The target was a DUF2071 domain-containing protein from Natrialbaceae.

Target sequence, possibly a single domain: MVWRDGAFLHWPVDPDRLRPHVPDRFDLETFEDRAWLSIVPFVLARAGVRDTPSAMRVTRPELNLRTYVRYRDVSGLYFFSIDIDGPWLAFLARRGLDVPCFDARQHVDGIDGQVAFSSERDDASGAPARFDAEYRPIAPPTRAQPDSLTHWLAERRRVLVPRGDRTLVAEIAHEPWSLAPAEVTIRENDLFDAADVPTPAGDPLAHYCERLEIAGSIPRFL

Starting nanobody (VHH) binder, numbered sequentially along the chain: QVQLQESGGGLVAAGGSLRLSCAASGNIDTVMIYGWYRQAPGKERELVASIWDNDFTLYADSVKGRFTISRDNAKNTVYLAMASLKPEDTAVYYCAAAEFLWYGIALEIALQFNYWGQGTQVTVSS

In silico complex, binder last:
């Protein structure tokens, strides 16, 4: 699968305010005494189908809201919400994987790295949520330094999902991100309110990635 | 390797009941879904029912309300209780096991039914 035309939008938050919204089994991770909330809009596409007619291409927008947690000695991502344009897949993910996945009407337009992303949740199992933003790179992409905030936010190796009294882990498999600083204009963002998490203040730290190949893994229980 | 062994097939009159069993053994720690498939003569194999590790169940429309999938984790056994059987239910029934392939940072799921039993015949006489 190919992850493309995406942005990482990060806000620091007071960890004491975020802690009550994270499952008790997880430790909330911090960087320099701040917790972080991230919104990640992107497009998912099948690898190796670029030369097929556009009517035969399979691409799907995705929008997720996440934070950074630890379970025992395992660091990973925790999703507060995942919005996709696909009611059947959203249903299977919610009921079969216990992830907070919702069906949404999503539109993505892009020319030369300028991306316009809109999402409106259309799923009775979740609170209404809208997201409408434009983003673009403002400098060439680089790999983040290993001890940097950007590396700590982006180079996550696992997703953690509470699943009854057990915890499911999925490995994240890709080459290191090549990230460009990005400029973002957010016209509407209900995701924090819809997830019932604190709304962070100020502008996000924003990065852009045009393209990265990702691999699947078989989840396991911890 | 995962090994699956079905039992409980046979001949039954229309309106009758059967219970199929599927015993699972081997490296089952990554199996997240068990399913029952059936294949009637001249037809493609079709999913009848599935049960997920969190007890979520799915049924084909043709069997809803008549068939019940369940499992016993202590015995590593999956059951298909079939009631109100019809001649159209006549098929070879296969137990199958699947792993999820998940892309982690992107929500895309592939079900991989890589493990199959030998099958058990169910015949419903009219």
């Amino acid at each position: 699968m190919v992850w493309r035309d995406g942005a990482f939008l990060h806000w620091p938050v007071d960890p004491d305010r975020l802690r009550p919204h994270v499952p008790d089994r997880f430790d909330l991770e911090t960087f320099e005494d701040r917790a972080w909330l991230s919104i990640v809009p992107f497009v998912l596409a099948r690898a190796g189908v670029r030369d097929t007619p556009s009517a035969m291409r399979v691409t799907r927008p995705e929008l997720n809201l996440r934070t950074y947690v630890r379970y025992r000695d395992v660091s990973g991502l925790y999703f507060f919400s995942i919005d996709i344009d696909g009611p059947w897949l959203a249903f299977l993910a919610r009921r079969g994987l216990d992830v907070p996945c919702f069906d949404a009407r999503q539109h993505v337009d892009g020319i030369d790295g300028q991306v316009a992303f809109s999402s409106e949740r259309d799923d009775a199992s979740g609170a209404p949520a809208r997201f409408d933003a434009e983003y673009r790179p403002i400098a060439p992409p680089t790999r983040a330094q290993p001890d940097s905030l950007t590396h700590w936010l982006a180079e996550r190796r696992r997703v953690l999902v509470p699943r009854g009294d057990r915890t499911l882990v999925a490995e994240i498999a890709h080459e290191p991100w090549s990230l460009a600083p990005a400029e973002v204009t957010i016209r509407e963002n209900d995701l924090f309110d819809a997830a019932d998490v604190p709304t962070p203040a100020g502008d996000p730290l924003a990065h852009y990635c045009e393209r990265l190949e990702i691999a699947g893994s078989i989840p396991r229980f911890l | 390797q995962v090994q699956l062994q079905e039992s409980g097939g046979g001949l039954v009159a229309a309106g009758g009941s059967l219970r199929l069993s599927c015993a699972a053994s081997g490296n089952i720690d990554t199996v997240m879904i068990y399913g029952w498939y059936r294949q009637a003569p001249g037809k493609e194999r079709e999913l009848v029912a599935s049960i997920w590790d969190n007890d979520f169940t799915l049924y084909a429309d043709s069997v809803k309300g008549r068939f019940t999938i369940s499992r016993d984790n202590a015995k590593n056994t999956v059951y298909l209780a079939m009631a109100s059987l019809k001649p159209e239910d006549t098929a070879v029934y296969y137990c199958a096991a699947a792993e999820f392939l998940w892309y982690g940072i992107a929500l895309e799921i592939a079900l991989q039914f890589n493990y199959w039993g030998q099958g058990t015949q169910v015949t419903v006489s009219s």

All structures and binding outcomes described here are computational predictions, with no affinity measurements behind them.

## Variant 1: positions 100 and 101

Isoleucine in place of Phe100 and tyrosine in place of Leu101, both in CDR3, presumably made the binder superior to the starting design. Ile100 kept the packing against target Leu97 but gave up Pro219. Tyr101 lay against target Gly216 and Ser217, as leucine had, and added a hydrogen bond to the Gly216 backbone, while binder Met32 gained contact with target Leu168. The new bond may have helped, although neither mutation was tested alone. This variant became the parent sequence.

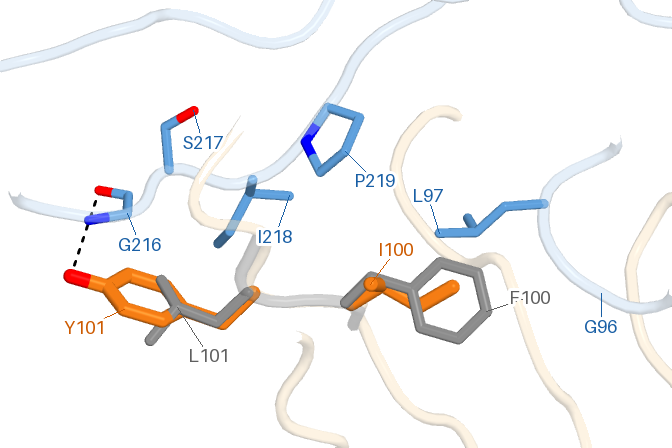
Ile100 and Tyr101 near target Leu97, Gly216, Ser217 and Pro219, with old side chains in gray, new ones in orange and target residues in blue. Here and below, any dashes link polar atoms that lie close in one sampled model; the discussion ignores those that don't recur across predictions.

## Variant 2: positions 100 and 103

With asparagine in place of Ile100 and phenylalanine in place of Tyr103, predicted binding was far worse than for the parent sequence. Polar Asn100 left target Leu97 and only grazed Ile218 and Pro219. Tyr103 had rested on target Met1, Ile214, Ala215 and Gly216, whereas phenylalanine, lacking the hydroxyl, merely brushed Gly216. Binder Thr30, Trp102 and Glu108 also lost contacts. Either mutation could have been responsible, and neither was kept.

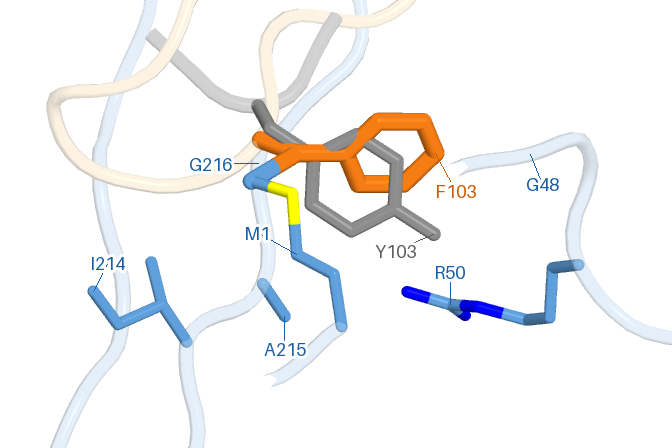
Phenylalanine in place of Tyr103, shown with target Met1, Ile214, Ala215 and Gly216.

## Variant 3: position 53

Modeling suggested that, with glutamate in place of Asp53 in CDR2, the binder retained about the same affinity. Both residues formed salt bridges with target Arg163 and Arg166 and packed against Phe221. The flexible arginines apparently accommodated a longer acidic side chain without benefiting from it. The parent sequence kept aspartate.

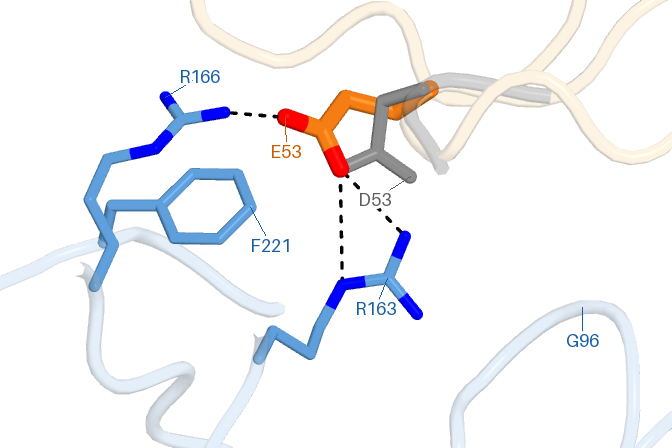
Glutamate in place of Asp53, shown with target Arg163, Arg166 and Phe221.

## Variant 4: position 54

The complex bearing threonine in place of Asn54 in CDR2 was predicted to be far looser than that of the parent sequence. Asparagine had hydrogen-bonded to target Asp98 and the Arg95 backbone while packing against Arg163. Threonine preserved only the bond to Arg95, probably because its short, branched side chain could not span these partners. Asn54 was retained.

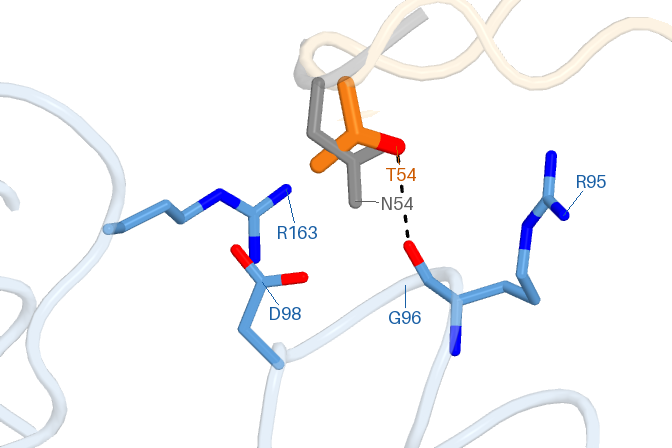
Threonine in place of Asn54, shown with target Arg95, Asp98 and Arg163.

## Variant 5: position 52

Leucine in place of Trp52 in CDR2 presumably made the binder far inferior to the parent sequence. Tryptophan had covered Leu92 and Gly96 on a target helix, where glycine's lack of a side chain leaves room for a broad ring. The variant could not be placed reliably on the target, so its contacts were unknown, but leucine may have been too small for this surface. The mutation was dropped.

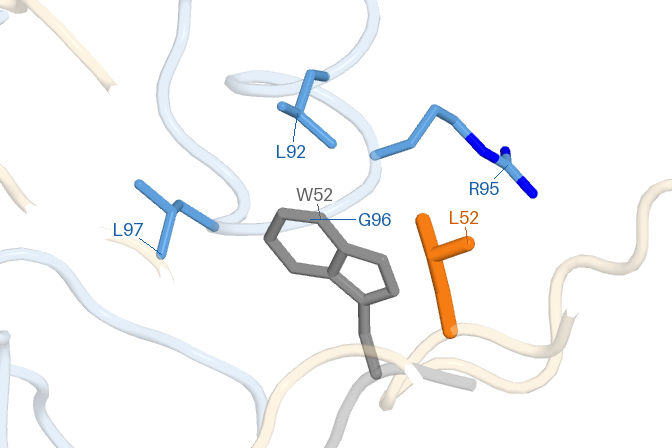
Leucine in place of Trp52, shown with target Leu92, Arg95, Gly96 and Leu97.

## Variant 6: position 30

For lysine in place of Thr30 in CDR1, predicted binding was equivalent to that of the parent sequence. Threonine had touched target Ile218, whereas lysine made no persistent contact, suggesting that this interaction contributed little. The parent sequence was unchanged.

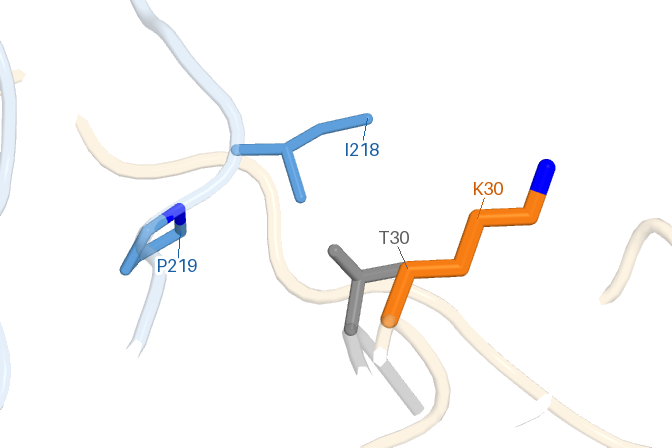
Lysine in place of Thr30, shown with target Ile218 and Pro219.

## Variant 7: positions 56 and 107

Modeling suggested that, with leucine in place of Phe56 in CDR2 and aspartate in place of Leu107 in CDR3, the binder lost much of its affinity. Phe56 had packed against target Phe91, Arg95 and Gly96, of which leucine reached only Arg95. Leu107 had occupied a hydrophobic pocket formed by target Ile82, Ile84, Leu89, Ala93 and Cys101, with its backbone hydrogen-bonded to Arg60 and Glu62. Aspartate kept only the Ile82 contact, consistent with the cost of burying a charge. Both sites deteriorated, so their effects could not be separated, and the variant was discarded.

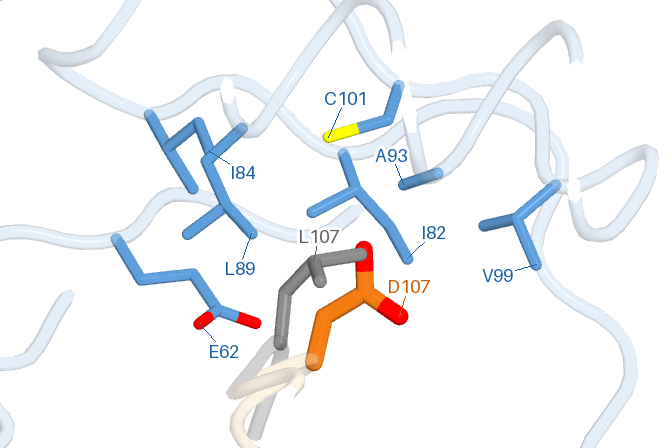
Aspartate in place of Leu107, shown with target Glu62, Ile82, Ile84, Leu89, Ala93 and Cys101.

## Variant 8: positions 54 and 107

With arginine in place of Asn54 and phenylalanine in place of Leu107, the complex was likely far looser than with the parent sequence. Arg54 formed a salt bridge with target Asp98 but lost the bond to the Arg95 backbone. Phe107 stayed in the pocket with its backbone bonds intact, losing target Ile84 and gaining Leu97 and Val99. The contacts offered no clear explanation, although a positive charge beside target Arg163 or a rigid ring in the pocket may have been unfavorable. Neither mutation was carried forward.

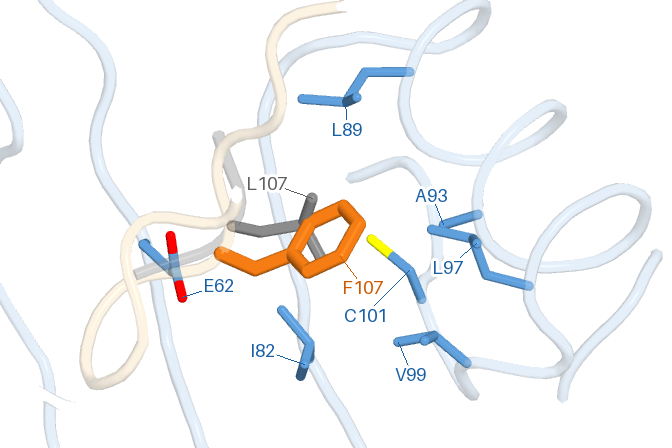
Phenylalanine in place of Leu107, shown with target Ile82, Leu89, Ala93, Leu97, Val99 and Cys101.

## Variant 9: position 56

Aspartate in place of Phe56 presumably left the binder far weaker than the parent sequence. Packing on target Phe91 and Gly96 disappeared, and the acid scarcely touched Arg95 despite their opposite charges. Binder Asn54 lost its hydrogen bonds, and Ile105 its backbone bond to target Asn64, while new contacts from Trp52 and Ile100 evidently did not compensate. The ring therefore appeared both to cover the helix and to steady nearby interactions. Phe56 was retained.

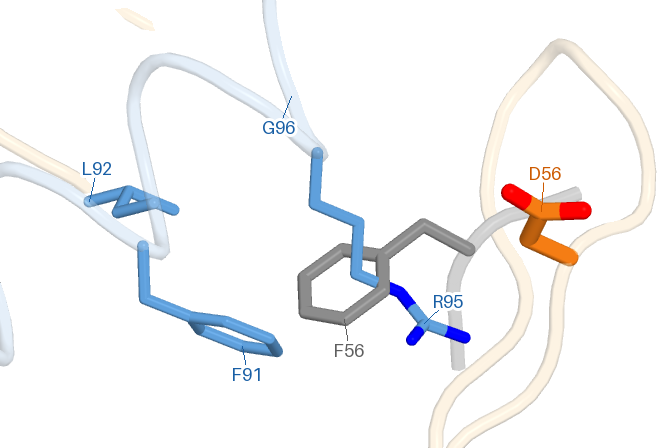
Aspartate in place of Phe56, shown with target Phe91, Leu92, Arg95 and Gly96.

## Variant 10: positions 103 and 105

With histidine in place of both Tyr103 and Ile105 in CDR3, predicted binding was worse than for the parent sequence. His103 gained a hydrogen bond to the target Gly216 backbone but lost Ile214 and Ala215. His105 kept its contacts with target Asn64, Ile172 and Trp177 and bonded to His174, but also lost Ile214. The added polar interactions apparently did not repay the lost hydrophobic packing, and the pair was not adopted.

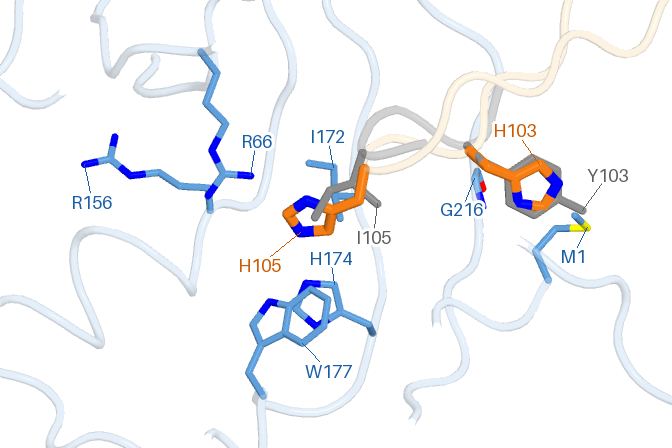
Histidine in place of Tyr103 and Ile105, shown with target Met1, Ile172, His174, Trp177 and Gly216.

## Variant 11: position 101

Modeling suggested that arginine in place of Tyr101 left affinity essentially unchanged. Arginine still packed against target Gly216 and hydrogen-bonded to its backbone, although contact with Ser217 was lost. An aromatic ring thus seemed dispensable when another long side chain could supply the bond. The parent sequence kept tyrosine.

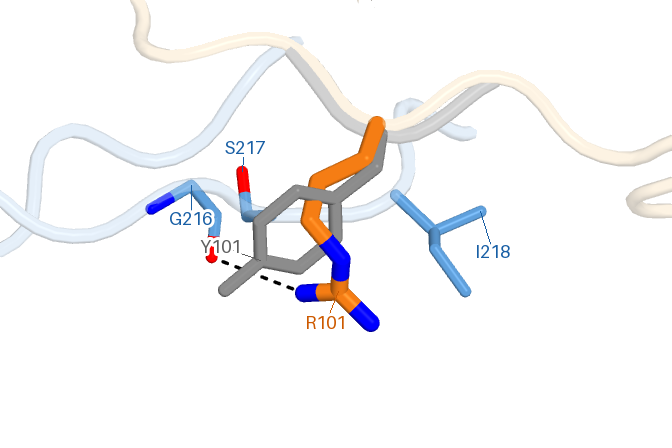
Arginine in place of Tyr101, shown with target Gly216, Ser217 and Ile218.

## Variant 12: positions 32 and 106

The complex bearing tryptophan in place of Met32 in CDR1 and glycine in place of Ala106 in CDR3 was likely much looser than that of the parent sequence. Trp32 added target Leu97 and Pro219 to the existing contacts with Leu168 and Phe221. Ala106 had packed against target Phe42 and Leu44, whereas glycine only skimmed Phe42 and Glu62. Binder Asp53, Asn54 and Tyr103 also lost interactions. Crowding by tryptophan, loss of the alanine methyl group or a more flexible loop could each have contributed. The variant was set aside.

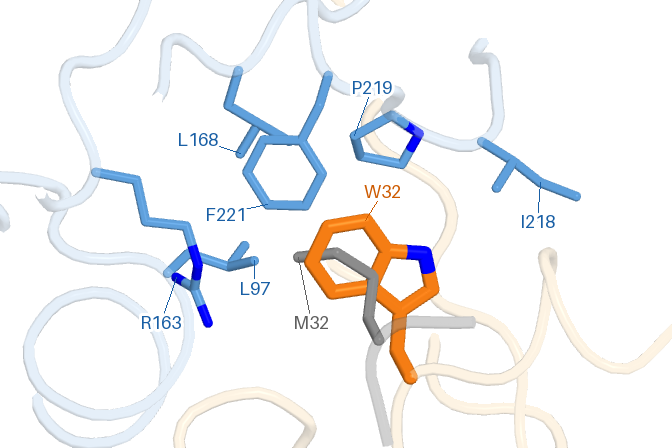
Tryptophan in place of Met32, shown with target Leu97, Leu168, Pro219 and Phe221.

## Variant 13: positions 52 and 100

Phenylalanine in place of Trp52, together with methionine in place of Ile100, presumably made the binder far inferior to the parent sequence. Phe52 still packed against target Leu92 and Gly96, and Met100 against Leu97, so the contacts did not explain the result. A need for the larger tryptophan ring would agree with variant 5, but methionine could not be excluded as a cause. Neither mutation was kept.

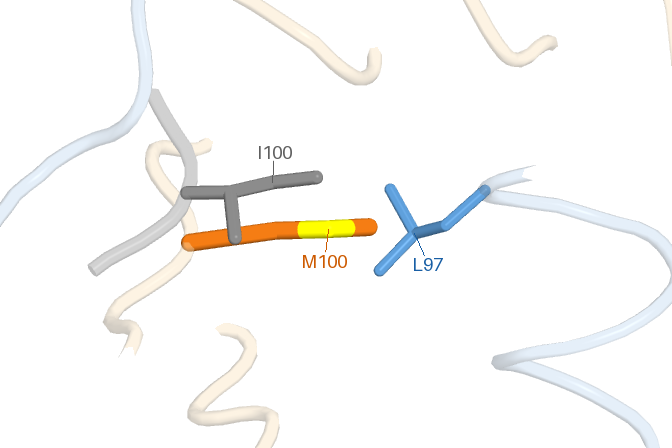
Methionine in place of Ile100, shown with target Leu97.

## Variant 14: positions 58 and 103

For phenylalanine in place of Leu58 in CDR2 and glutamine in place of Tyr103, computed binding was far worse than for the parent sequence. Leu58 had packed against target Trp88, but the larger ring found no stable partner. Gln103 kept target Met1 while losing Ile214, Ala215 and Gly216, and binder Glu108 lost target Leu44. Reduced packing at either position may have caused the decline. The parent sequence was retained.

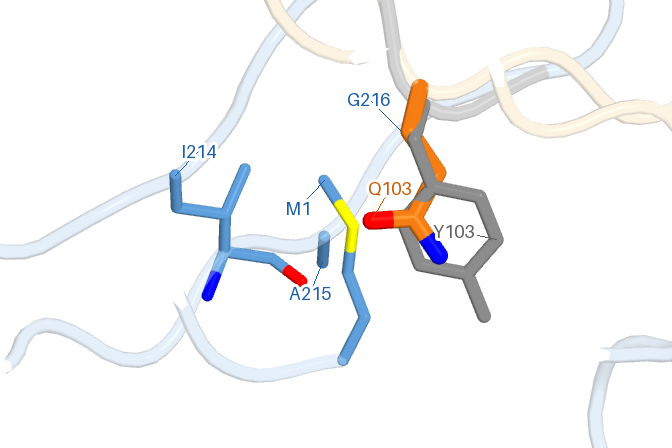
Glutamine in place of Tyr103, shown with target Met1, Ile214, Ala215 and Gly216.

## Variant 15: positions 53 and 107

Modeling suggested that, with tyrosine in place of both Asp53 and Leu107, the binder suffered a large loss of affinity. Tyr53 packed against target Leu97, Arg163 and Phe221 and bonded to the Leu97 backbone, but could not form the salt bridges with Arg163 and Arg166. Tyr107 preserved leucine's contacts and added target Val99. Loss of the charge pairing and burial of a bulky, polar ring were both plausible causes. The variant was not carried forward.

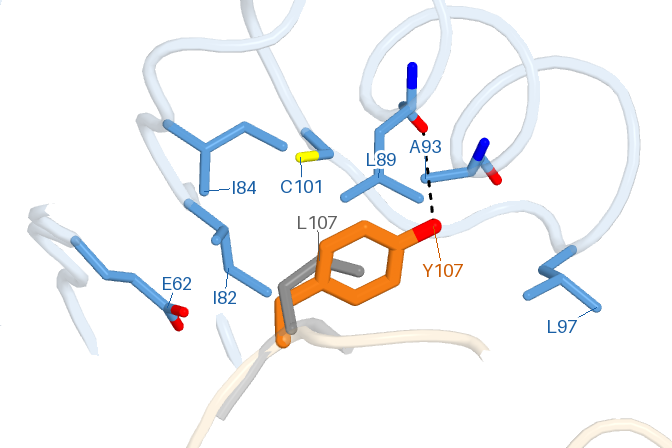
Tyrosine in place of Leu107, shown with target Glu62, Ile82, Ile84, Leu89, Ala93 and Cys101.

## Variant 16: positions 104 and 107

With serine in place of Gly104 in CDR3 and glutamate in place of Leu107, the complex was likely far looser than with the parent sequence. Gly104 had lightly touched target Phe79, Val159, Ala170 and Ile172, whereas serine held no consistent contact. Glu107 lost the pocket and the backbone bonds, only grazing target Met1, and binder Ile105 lost target Ile172 and Ile214. The loop appeared displaced, perhaps because the pocket excluded a charge or because position 104 had no room for a side chain. Both mutations were dropped.

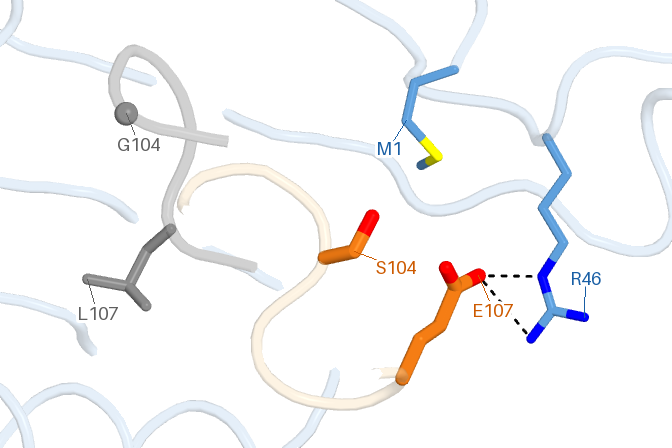
Ser104 and Glu107 near target Met1 and Arg46, with the parent binder superimposed on the new pose.

## Variant 17: position 107

Methionine in place of Leu107 presumably made the binder superior to the parent sequence. It preserved the backbone bonds to target Arg60 and Glu62 and the packing against Ile82, Ile84, Ala93 and Cys101. Contact with target Leu89 was lost, as was that between binder Ile109 and target Leu97. The contacts alone did not explain the gain, but the flexible, unbranched side chain may have fitted the pocket with less strain. This mutation was kept.

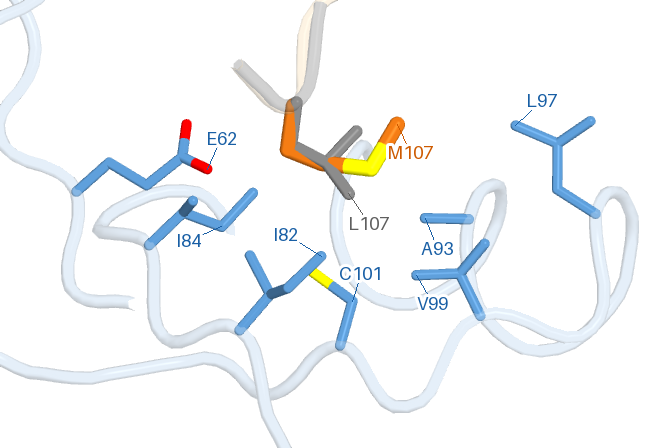
Methionine in place of Leu107, shown with target Glu62, Ile82, Ile84, Ala93 and Cys101.

## Final design and target preferences

The best design carried isoleucine in place of Phe100, tyrosine in place of Leu101 and methionine in place of Leu107. It was predicted to bind far better than the starting design, with a confidently modeled interface.

Final sequence: QVQLQESGGGLVAAGGSLRLSCAASGNIDTVMIYGWYRQAPGKERELVASIWDNDFTLYADSVKGRFTISRDNAKNTVYLAMASLKPEDTAVYYCAAAEIYWYGIAMEIALQFNYWGQGTQVTVSS

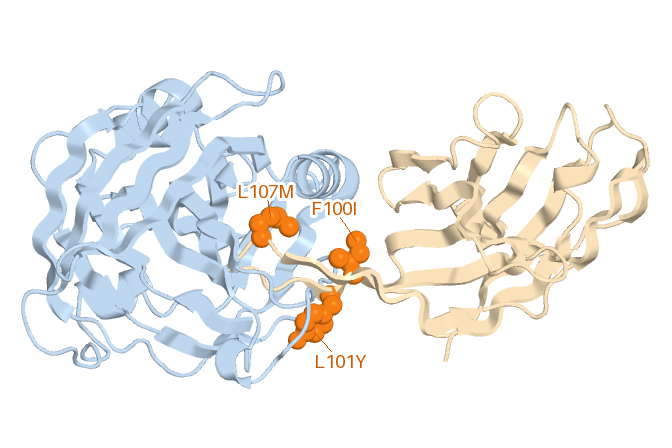
The final complex, with the target in pale blue, the binder in pale orange and the side chains that differ from the start as orange spheres.

In CDR3, the predictions favored a flexible hydrophobic residue at position 107, preferably methionine, in the pocket lined by target Ile82, Ile84, Ala93 and Cys101. At position 101 they favored a side chain able to hydrogen-bond to the target Gly216 backbone, such as tyrosine or arginine. Ile100, Tyr103, Gly104, Ile105 and Ala106 appeared worth preserving, although they were altered only in paired mutations. Binder Trp102, never varied, packed extensively against target residues including Val99, Val159 and Val161.

In CDR2, the predictions favored tryptophan at position 52 and phenylalanine at 56 against the target helix, an acid at 53 facing target Arg163 and Arg166, and asparagine at 54 bridging target Arg95 and Asp98. Position 30 in CDR1 appeared tolerant. The models argued against smaller side chains at 52 and 56 and, less directly, against acidic or aromatic residues at 107 and against trading hydrophobic packing for hydrogen bonds at 103 and 105.